# Fitting a helical minibinder to an NAD(P)-binding domain

How do three short helices cover a surface that is greasy in one place and polar in the next? That is the problem posed by our target, an NAD(P)-binding domain-containing protein from Oceanospirillaceae. Its exposed hydrophobic side chains invite burial, but among them lie charges and backbone groups that need new partners once water is pushed away.

Here is the target: MVEKSAVIFGATGLTGGHLFNELLASTHYQRVYAFTRRPLDVESDRLTVIEKPLEKVSSEDIKTLPEGVDVFICLGTTISKAGSKDAFKKIDYFLPMKLVNLLSSKAEHFLLISSLGADANAGSFYLSVKGQLEDDLKVLDINRLTIFRPSLLKGDRSEKRLMEGISLKLSALINPVFSLKLLHKYRPTDSKDLAKAMYKVATEQVGLSSARTNVISSDMITRLLNP

And here is the starting binder, 85 residues long: NDELIKILEAIAKVLMEEYDDLFDDDDDDDEDDPEYKKRKFKKSVIEENLKQIQKTIKKAKKNSTEVIIDQLVGAIFYAIEQLAQ

A model of the two together, with the target as the first chain:
Amino acid sequence: MVEKSAVIFGATGLTGGHLFNELLASTHYQRVYAFTRRPLDVESDRLTVIEKPLEKVSSEDIKTLPEGVDVFICLGTTISKAGSKDAFKKIDYFLPMKLVNLLSSKAEHFLLISSLGADANAGSFYLSVKGQLEDDLKVLDINRLTIFRPSLLKGDRSEKRLMEGISLKLSALINPVFSLKLLHKYRPTDSKDLAKAMYKVATEQVGLSSARTNVISSDMITRLLNP
Amino acid sequence: NDELIKILEAIAKVLMEEYDDLFDDDDDDDEDDPEYKKRKFKKSVIEENLKQIQKTIKKAKKNSTEVIIDQLVGAIFYAIEQLAQ
């Protein structure tokens, strides 16, 4: 039997952290390779940590990876956190492009977190960068790409902070409206559910067409977990 | 779709009100303070995003395709995330 391995970028992020825990607990993946800027406070016989700035990842790092890996790209920032539009593009466009190109010879499957509304023609700069990345990844010579487009990501802590940072007036508009079945596509996406869906798609090959590129909508993320 | 667009427009209106309340600073701020520079940049990012939301609302009212509505929802949620930070 061929051993299966996972590669993760962004293991310390909201969704990436949940996915990292799924990968470490997995019976499907015999090895997990985590590329990270900072040390991880987790040890496992199955875990290899490559600690370096992600923009410094090179072909030398890739040579040590096994063949046929599944690659989880859980990277992203906000324009505010990045400090400029240029800095944002470095993280949310150029870095994923570089990583996919570097790993293309080793990867069986790339799984990418994008966003609801990602479109190269969007007025929003954030969404246009996400859409441009999707478009440019689709034309690369890679085996398989699955793009997840979650709605507003929430976790236990991030949802609570969101409500604390906005007025009761705004909360009153958001909460009851997004409980309606007609708005199912736009309901906030639980980050744990996104991680589970990414894991499930990668390990069970569910929700995928025969096409090399598949897009998993926000409502499909939930549906995959509740067949 | 008309009901959804009305709701999203109401959300956008409240976001603009929240923006004004959160960034109502006096002009006596120290321009050399690194925290002031970060806050000013964050303010400019949110302002630009709110302008794009308004433009996208106008597009959605003229042609309410799923693509345009997805873009509107995505932009609104990004603005909410920015304001909550």

Every structure and binding outcome here comes from prediction, and nothing was measured. Each trial makes its substitutions in the binder that is the running best, and is compared with it.

## Helices 2 and 3

Trial 1 changes phenylalanine 41 to valine and glutamine 82 to arginine. Phe41, on helix 2, covers the target's Ile79, Ser80, Gly83 and Ser84, while Gln82, on helix 3, hydrogen-bonds to that same Ser80. Following these substitutions, the complex shows greatly impaired predicted binding. No reliable placement of the binder emerges, so contacts cannot tell us why.

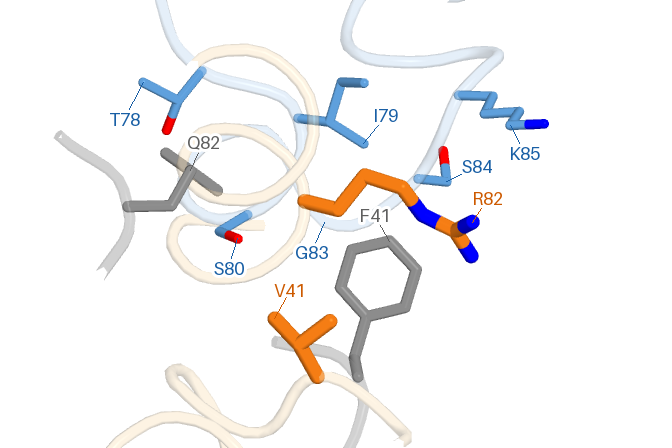
Phenylalanine 41 to valine and glutamine 82 to arginine, overlaid on the earlier pose, with old side chains gray, new ones orange and target residues, including Ile79 and Ser80, blue. In every panel, a dashed line is a polar contact in that particular model; some don't hold up in repeat predictions, and the text doesn't count them.

In trial 2, the binder is changed by glutamine 52 to asparagine, valine 73 to phenylalanine and phenylalanine 77 to histidine. The old residues touch, respectively, the target's Gly123 and Ser124, Leu116 and Tyr186, and Leu152 and Phe178. What follows is a predicted enhancement of binding, and all three are carried forward. The pose shifts, and Phe73 reaches target Leu182. Asn52 hydrogen-bonds to the target's Ser124 backbone, and His77 to its Ser151 and its Tyr186 backbone. Satisfying these polar groups plausibly helps, though no single substitution can take the credit.

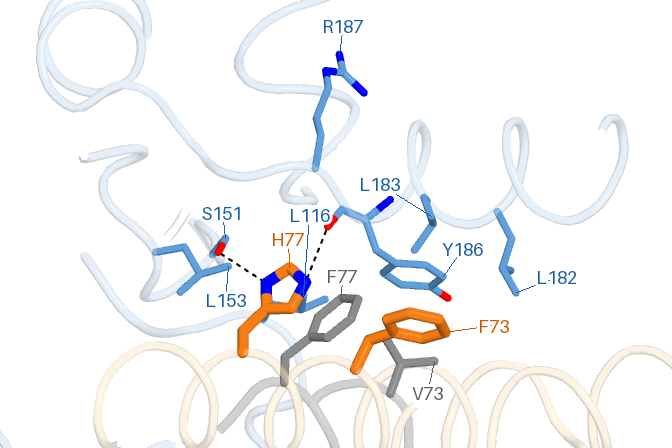
Phenylalanine 77 to histidine and valine 73 to phenylalanine, with target Ser151, Leu182 and Tyr186.

Trial 3 takes phenylalanine 41 to glutamine and glutamate 48 to arginine. Phe41 rests on the target's Ile79 patch, and Glu48 pairs with its Lys85. The modelled grip loosens sharply, leaving no trustworthy pose. Lost hydrophobic cover and charge repulsion are both possible causes.

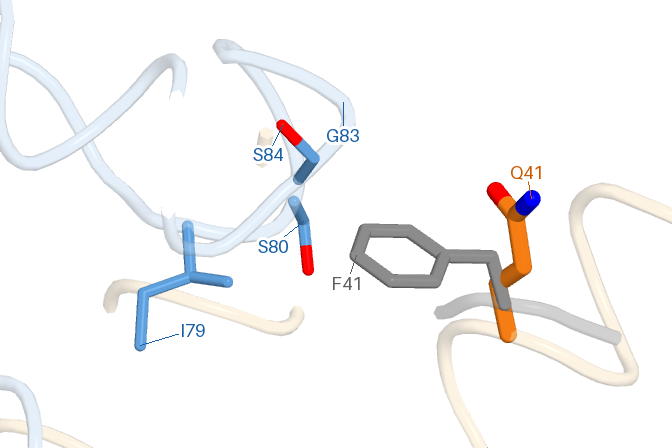
Phenylalanine 41 to glutamine, overlaid on the earlier pose beside target Ile79 and Ser80.

Trial 4 changes valine 67 to arginine and glutamine 82 to glutamate. Val67 only grazes target Asp119, and Gln82 now lacks a steady partner. If these are engineered in, the target is predicted to find the binder a tighter partner, so both join the running best. Arg67 forms a salt bridge with Asp119, while Glu82 hydrogen-bonds to the target's Ser80 side chain and the backbone of Ile79 and Ser80. Carboxylates suit backbone amides, so either new contact could contribute.

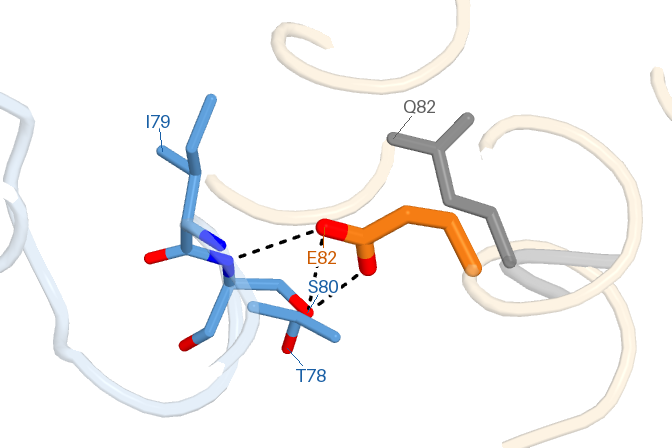
Glutamine 82 to glutamate, with target Thr78, Ile79 and Ser80.

## The aromatic face of helix 3

Trial 5 makes phenylalanine 73 to tyrosine and glutamate 82 to aspartate. Phe73 lies against target Leu182 and Tyr186, and Glu82 holds the bonds just described. Scoring the pair suggests a large drop in predicted binding. Tyr73 leaves Leu182 and bonds to the Tyr186 backbone, while Asp82 gains target Tyr126 but loses the Ile79 backbone. Burying a hydroxyl or shortening the acid may cost more than the new bonds repay.

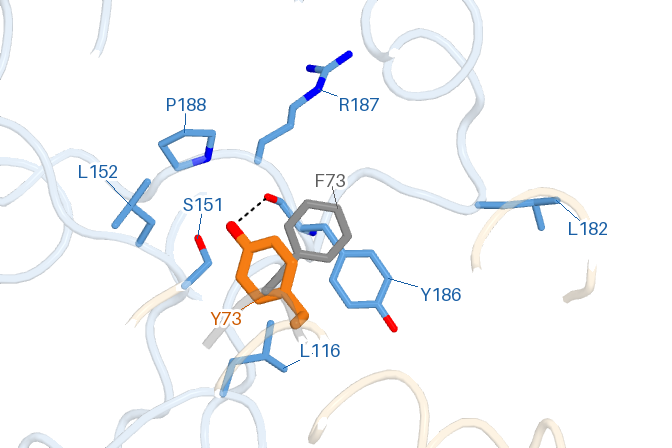
Phenylalanine 73 to tyrosine, with target Leu116, Ser151, Leu182 and Tyr186.

Trial 6 returns phenylalanine 73 to valine, beside target Leu182 and Tyr186, and changes glutamine 85 to aspartate, where the binder's tail touches target Thr78, Ser80 and Lys81. As for this pair, the binder is expected to bind about as well as before, and like any tie it is set aside. Val73 meets target Leu116 and Tyr186, and Asp85 pairs with Lys81. The ring may be dispensable, unless new salt bridges mask its loss.

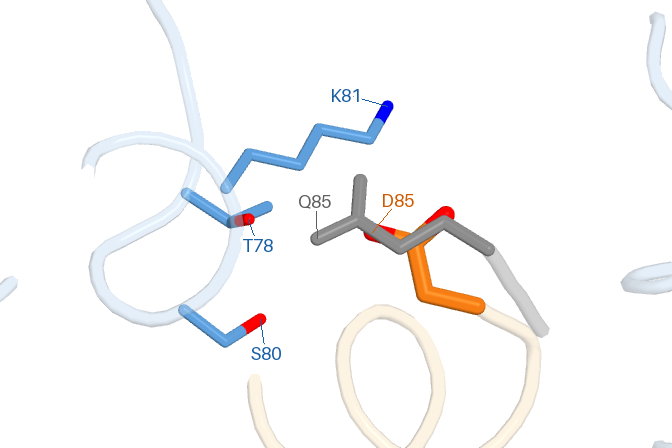
Glutamine 85 to aspartate, with target Thr78, Ser80 and Lys81.

Trial 7 brings valine 14 to serine and tyrosine 78 to leucine. Val14, on helix 1, touches target Ile166 and Lys169; Tyr78 contacts target Thr78, Ile79 and Tyr126. Following the substitutions, predicted binding is essentially unchanged. Ser14 hydrogen-bonds to Lys169, and Leu78 settles against target Tyr126 and Leu152, apparently a fair exchange.

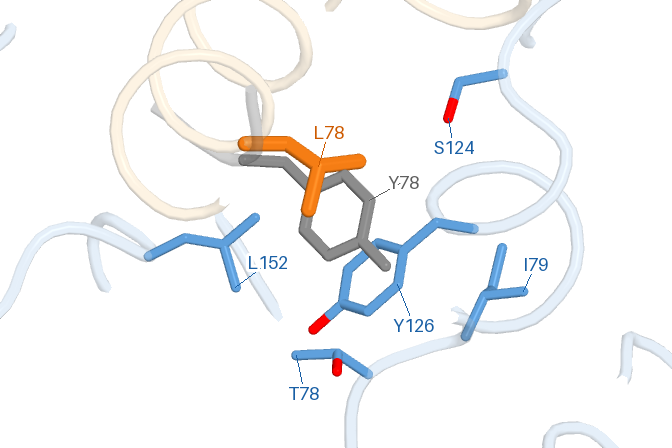
Tyrosine 78 to leucine, with target Ile79, Tyr126 and Leu152.

In trial 8, the binder is changed by phenylalanine 73 to glutamine, glycine 74 to tyrosine and tyrosine 78 to histidine. Gly74 skims target Leu116 and Leu127, between rings that rest on target Tyr186 and Tyr126. What follows is severe impairment of computed binding. Gln73 loses target Leu182, Tyr74 presses on Tyr126 and Leu127, and His78 has no stable partner. Crowding at 74 and polarity at 73 are both suspects.

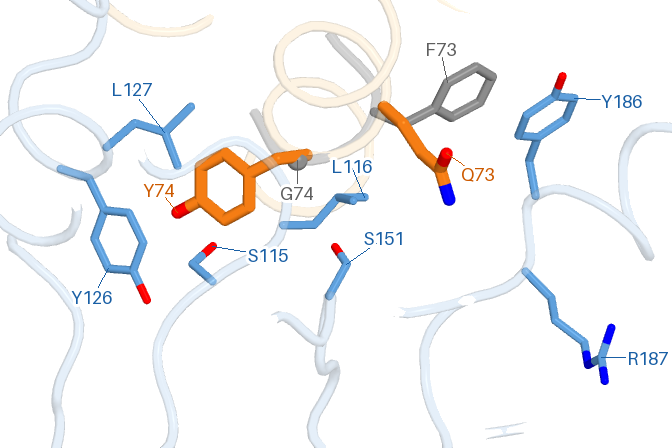
Phenylalanine 73 to glutamine and glycine 74 to tyrosine, with target Leu116, Tyr126, Leu127 and Tyr186.

## The rim and the target's Thr78 region

Trial 9 turns lysine 6, leucine 8 and glutamine 85 to alanine. Lys6 brushes target Ile174, Leu8 has no lasting target contact, and Gln85 hydrogen-bonds to target Thr78 and Ser80. The predicted grip neither tightens nor loosens. Of the alanines, only Ala85 even grazes the target, at Lys81, so these side chains probably contribute little.

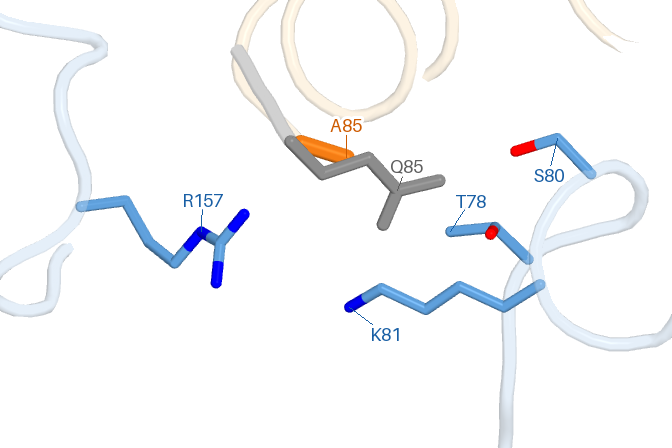
Glutamine 85 to alanine, with target Thr78, Ser80 and Lys81.

Trial 10 combines leucine 22 to lysine, tyrosine 78 to histidine and alanine 79 to valine. Only Tyr78 steadily engages the target, at Thr78, Ile79 and Tyr126. With these built in, the target is predicted to find much the same partner. His78 keeps Ile79 and Tyr126 but loses tyrosine's hydrogen bond to the Ile79 backbone, which therefore seems optional.

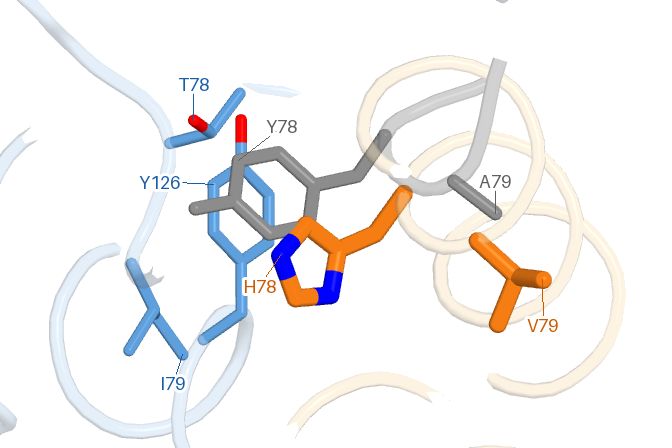
Tyrosine 78 to histidine and alanine 79 to valine, with target Thr78, Ile79 and Tyr126.

Trial 11 pairs lysine 42 to arginine with tyrosine 78 to histidine. Lys42 leans on target Ser80, next to the patch under Tyr78. The calculation suggests unchanged binding. Arg42 retains Ser80, and His78 again touches target Ile79 and Tyr126. Histidine alone is thus unlikely to explain trial 8.

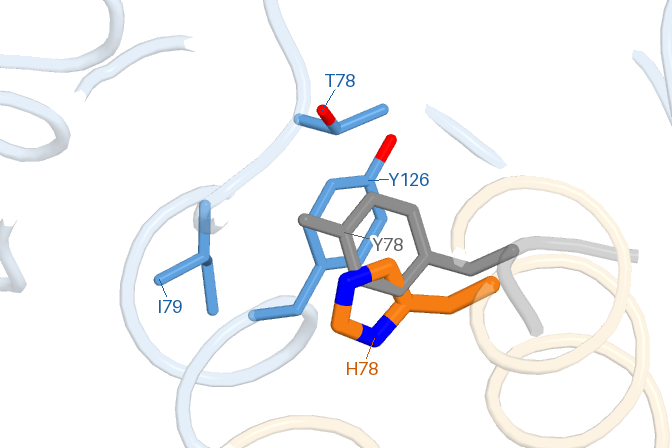
Tyrosine 78 to histidine, with target Thr78, Ile79 and Tyr126.

## The target's Leu116 loop and its surroundings

Trial 12 changes glutamate 48 to glutamine and glycine 74 to threonine. Glu48 pairs with target Lys85, and Gly74 lies just against target Leu116 and Leu127. As for this variant, it ends up binding far worse in the model. The salt bridge disappears, while Thr74 contacts both leucines and bonds to the Leu116 backbone. The lost charge, the added bulk or both may be responsible.

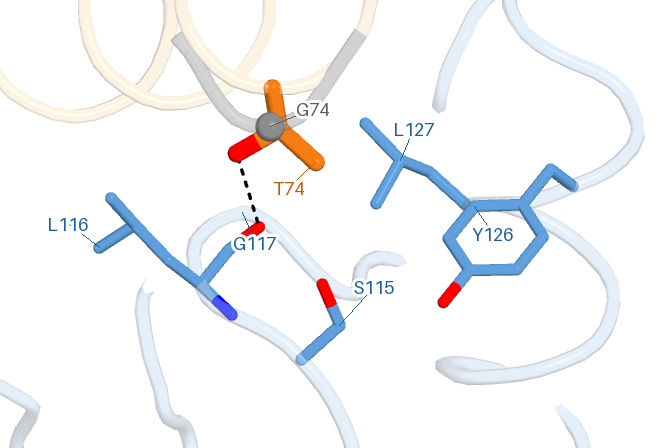
Glycine 74 to threonine, with target Leu116 and Leu127.

Trial 13 makes leucine 8 to alanine, valine 14 to glutamine and asparagine 52 to aspartate. Leu8 has no steady partner, Val14 touches target Ile166 and Lys169, and Asn52 meets target Gly123 and Ser124. Following these substitutions, modelled binding stays about level. Gln14 keeps Ile166, and Asp52 touches Ser124 without the backbone bond, suggesting that bond is not essential.

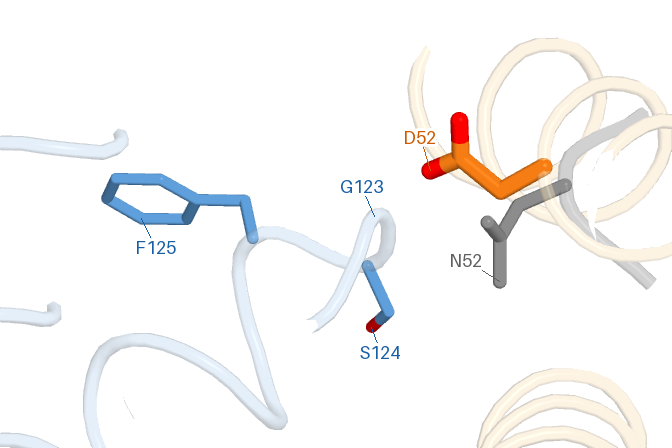
Asparagine 52 to aspartate, with target Gly123, Ser124 and Phe125.

In trial 14, the binder is changed by alanine 10 to arginine, phenylalanine 41 to tryptophan and alanine 75 to leucine. The originals touch, respectively, the target's Lys169, its Ile79 patch and, faintly, its Leu127. What follows is impaired predicted binding. Arg10 moves to target Leu173, Trp41 adds a bond to the Ile79 backbone, and Leu75 meets target Ser124 and Leu127. The pose shifts, perhaps because the larger side chains need room.

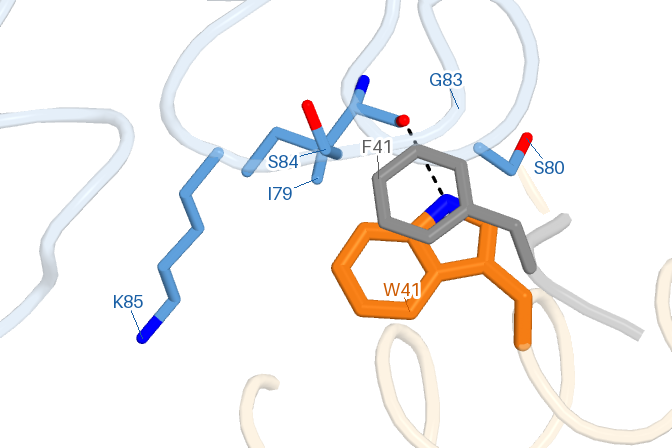
Phenylalanine 41 to tryptophan, with target Ile79, Ser80, Gly83 and Ser84.

Trial 15 takes phenylalanine 41 to leucine and tyrosine 78 to leucine, replacing two rings that both touch target Ile79. The computed grip holds about steady. Leu41 covers target Ser80 and Gly83, and Leu78 reaches target Tyr126, Leu127 and Leu152. Leucine seems to supply enough nonpolar surface in both places.

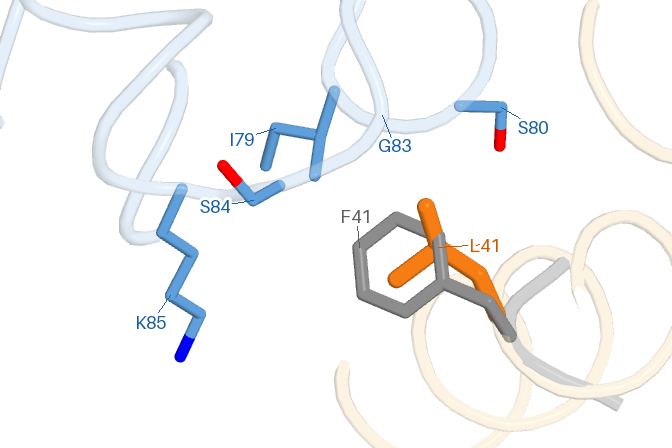
Phenylalanine 41 to leucine, with target Ile79, Ser80 and Gly83.

Trial 16 brings glutamine 71 to isoleucine and phenylalanine 73 to leucine. Gln71 hydrogen-bonds to target Asp119, and Phe73 sits on target Leu182 and Tyr186. If both are introduced, the target is expected to find an about equally tight partner. Ile71 rests on target Asp119 and Ala122, and Leu73 on target Leu116 and Tyr186, so packing appears to suffice.

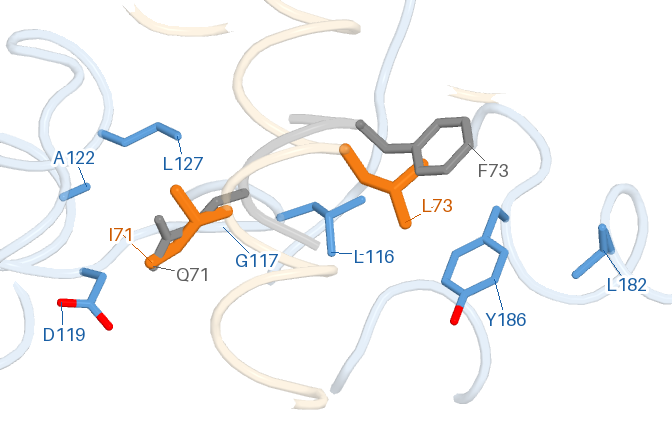
Glutamine 71 to isoleucine and phenylalanine 73 to leucine, with target Leu116, Asp119, Ala122 and Tyr186.

Trial 17 combines alanine 10 to glutamine, aspartate 70 to isoleucine and glycine 74 to arginine. Ala10 touches target Lys169, Asp70 hydrogen-bonds to target Tyr186, and Gly74 skims target Leu116 and Leu127. The prediction suggests much poorer binding. The pose shifts: Gln10 meets target Leu173, Ile70 loses the hydrogen bond, and Arg74 bonds to the Leu116 backbone. Bulk at 74 is again a plausible cause, though not an isolated one.

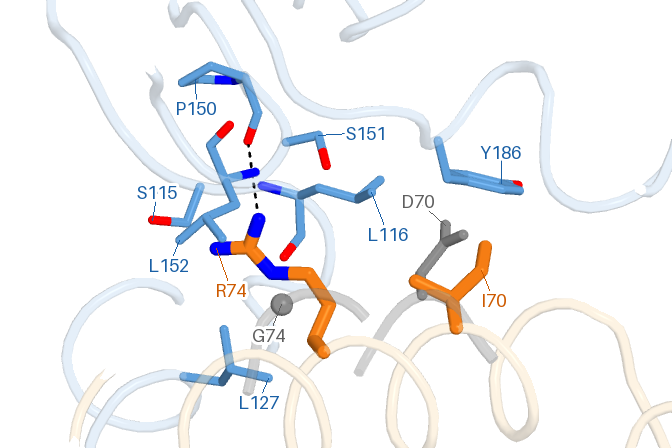
Glycine 74 to arginine and aspartate 70 to isoleucine, with target Leu116, Leu127 and Tyr186.

Trial 18 changes glutamate 66 to arginine and alanine 75 to arginine. The old residues lightly touch target Lys185 and Leu127, respectively. As for these substitutions, predicted binding ends up far worse. Arg66 puts a positive charge near Lys185, and Arg75 lies against target Gly123 and Ser124, where the binder's Asn52 loses contacts. Repulsion and crowding may both contribute.

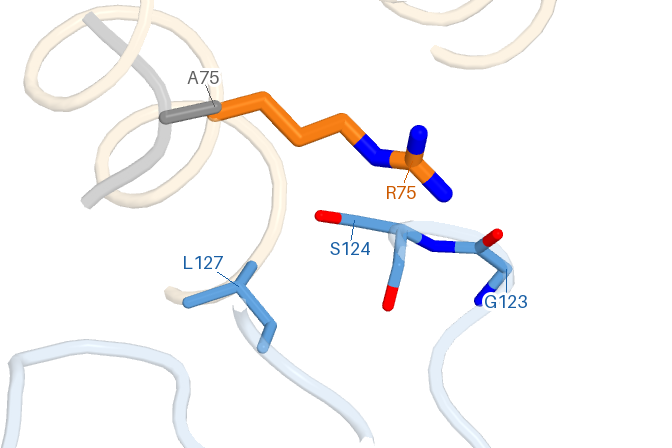
Alanine 75 to arginine, with target Gly123, Ser124 and Leu127.

## The whole interface

The overall best is the design from trial 4, carrying Asn52, Phe73 and His77 from trial 2 along with Arg67 and Glu82. It is predicted to bind better than the start, through a confidently modelled interface.

Its sequence is: NDELIKILEAIAKVLMEEYDDLFDDDDDDDEDDPEYKKRKFKKSVIEENLKNIQKTIKKAKKNSTERIIDQLFGAIHYAIEELAQ

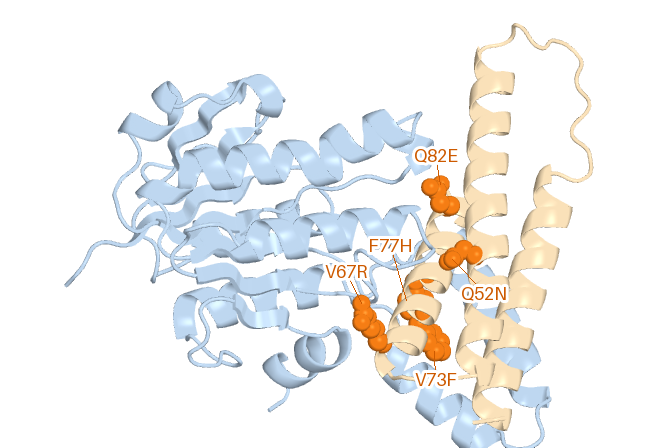
The final complex, with the target pale blue, the binder pale orange and side chains that differ from the start as orange spheres.

So what does this target want? Because substitutions always come in groups, the answer is an inference. On binder helix 3, the predictions favor polar groups with definite partners: Arg67 at target Asp119, Asp70 and His77 at target Tyr186, and Glu82 at target Ile79 and Ser80. They favor a nonpolar residue at 73, whether valine, leucine or phenylalanine, and accept tyrosine, histidine or leucine at 78.

On helix 2, they favor phenylalanine or leucine at 41 and an acid at 48, facing target Lys85. Helix 1 lays Leu4, Ile7 and Ile11 across the target's hydrophobic Ile166, Leu170, Phe178 and Leu182, while binder positions 6, 8, 14 and 85 look permissive.

The predictions disfavor designs that enlarge the binder's Gly74 or Ala75, make position 73 polar, or put positive charge at 48 or 66, opposite target lysines. A small residue that scarcely touches this target may be just what lets its neighbours fit.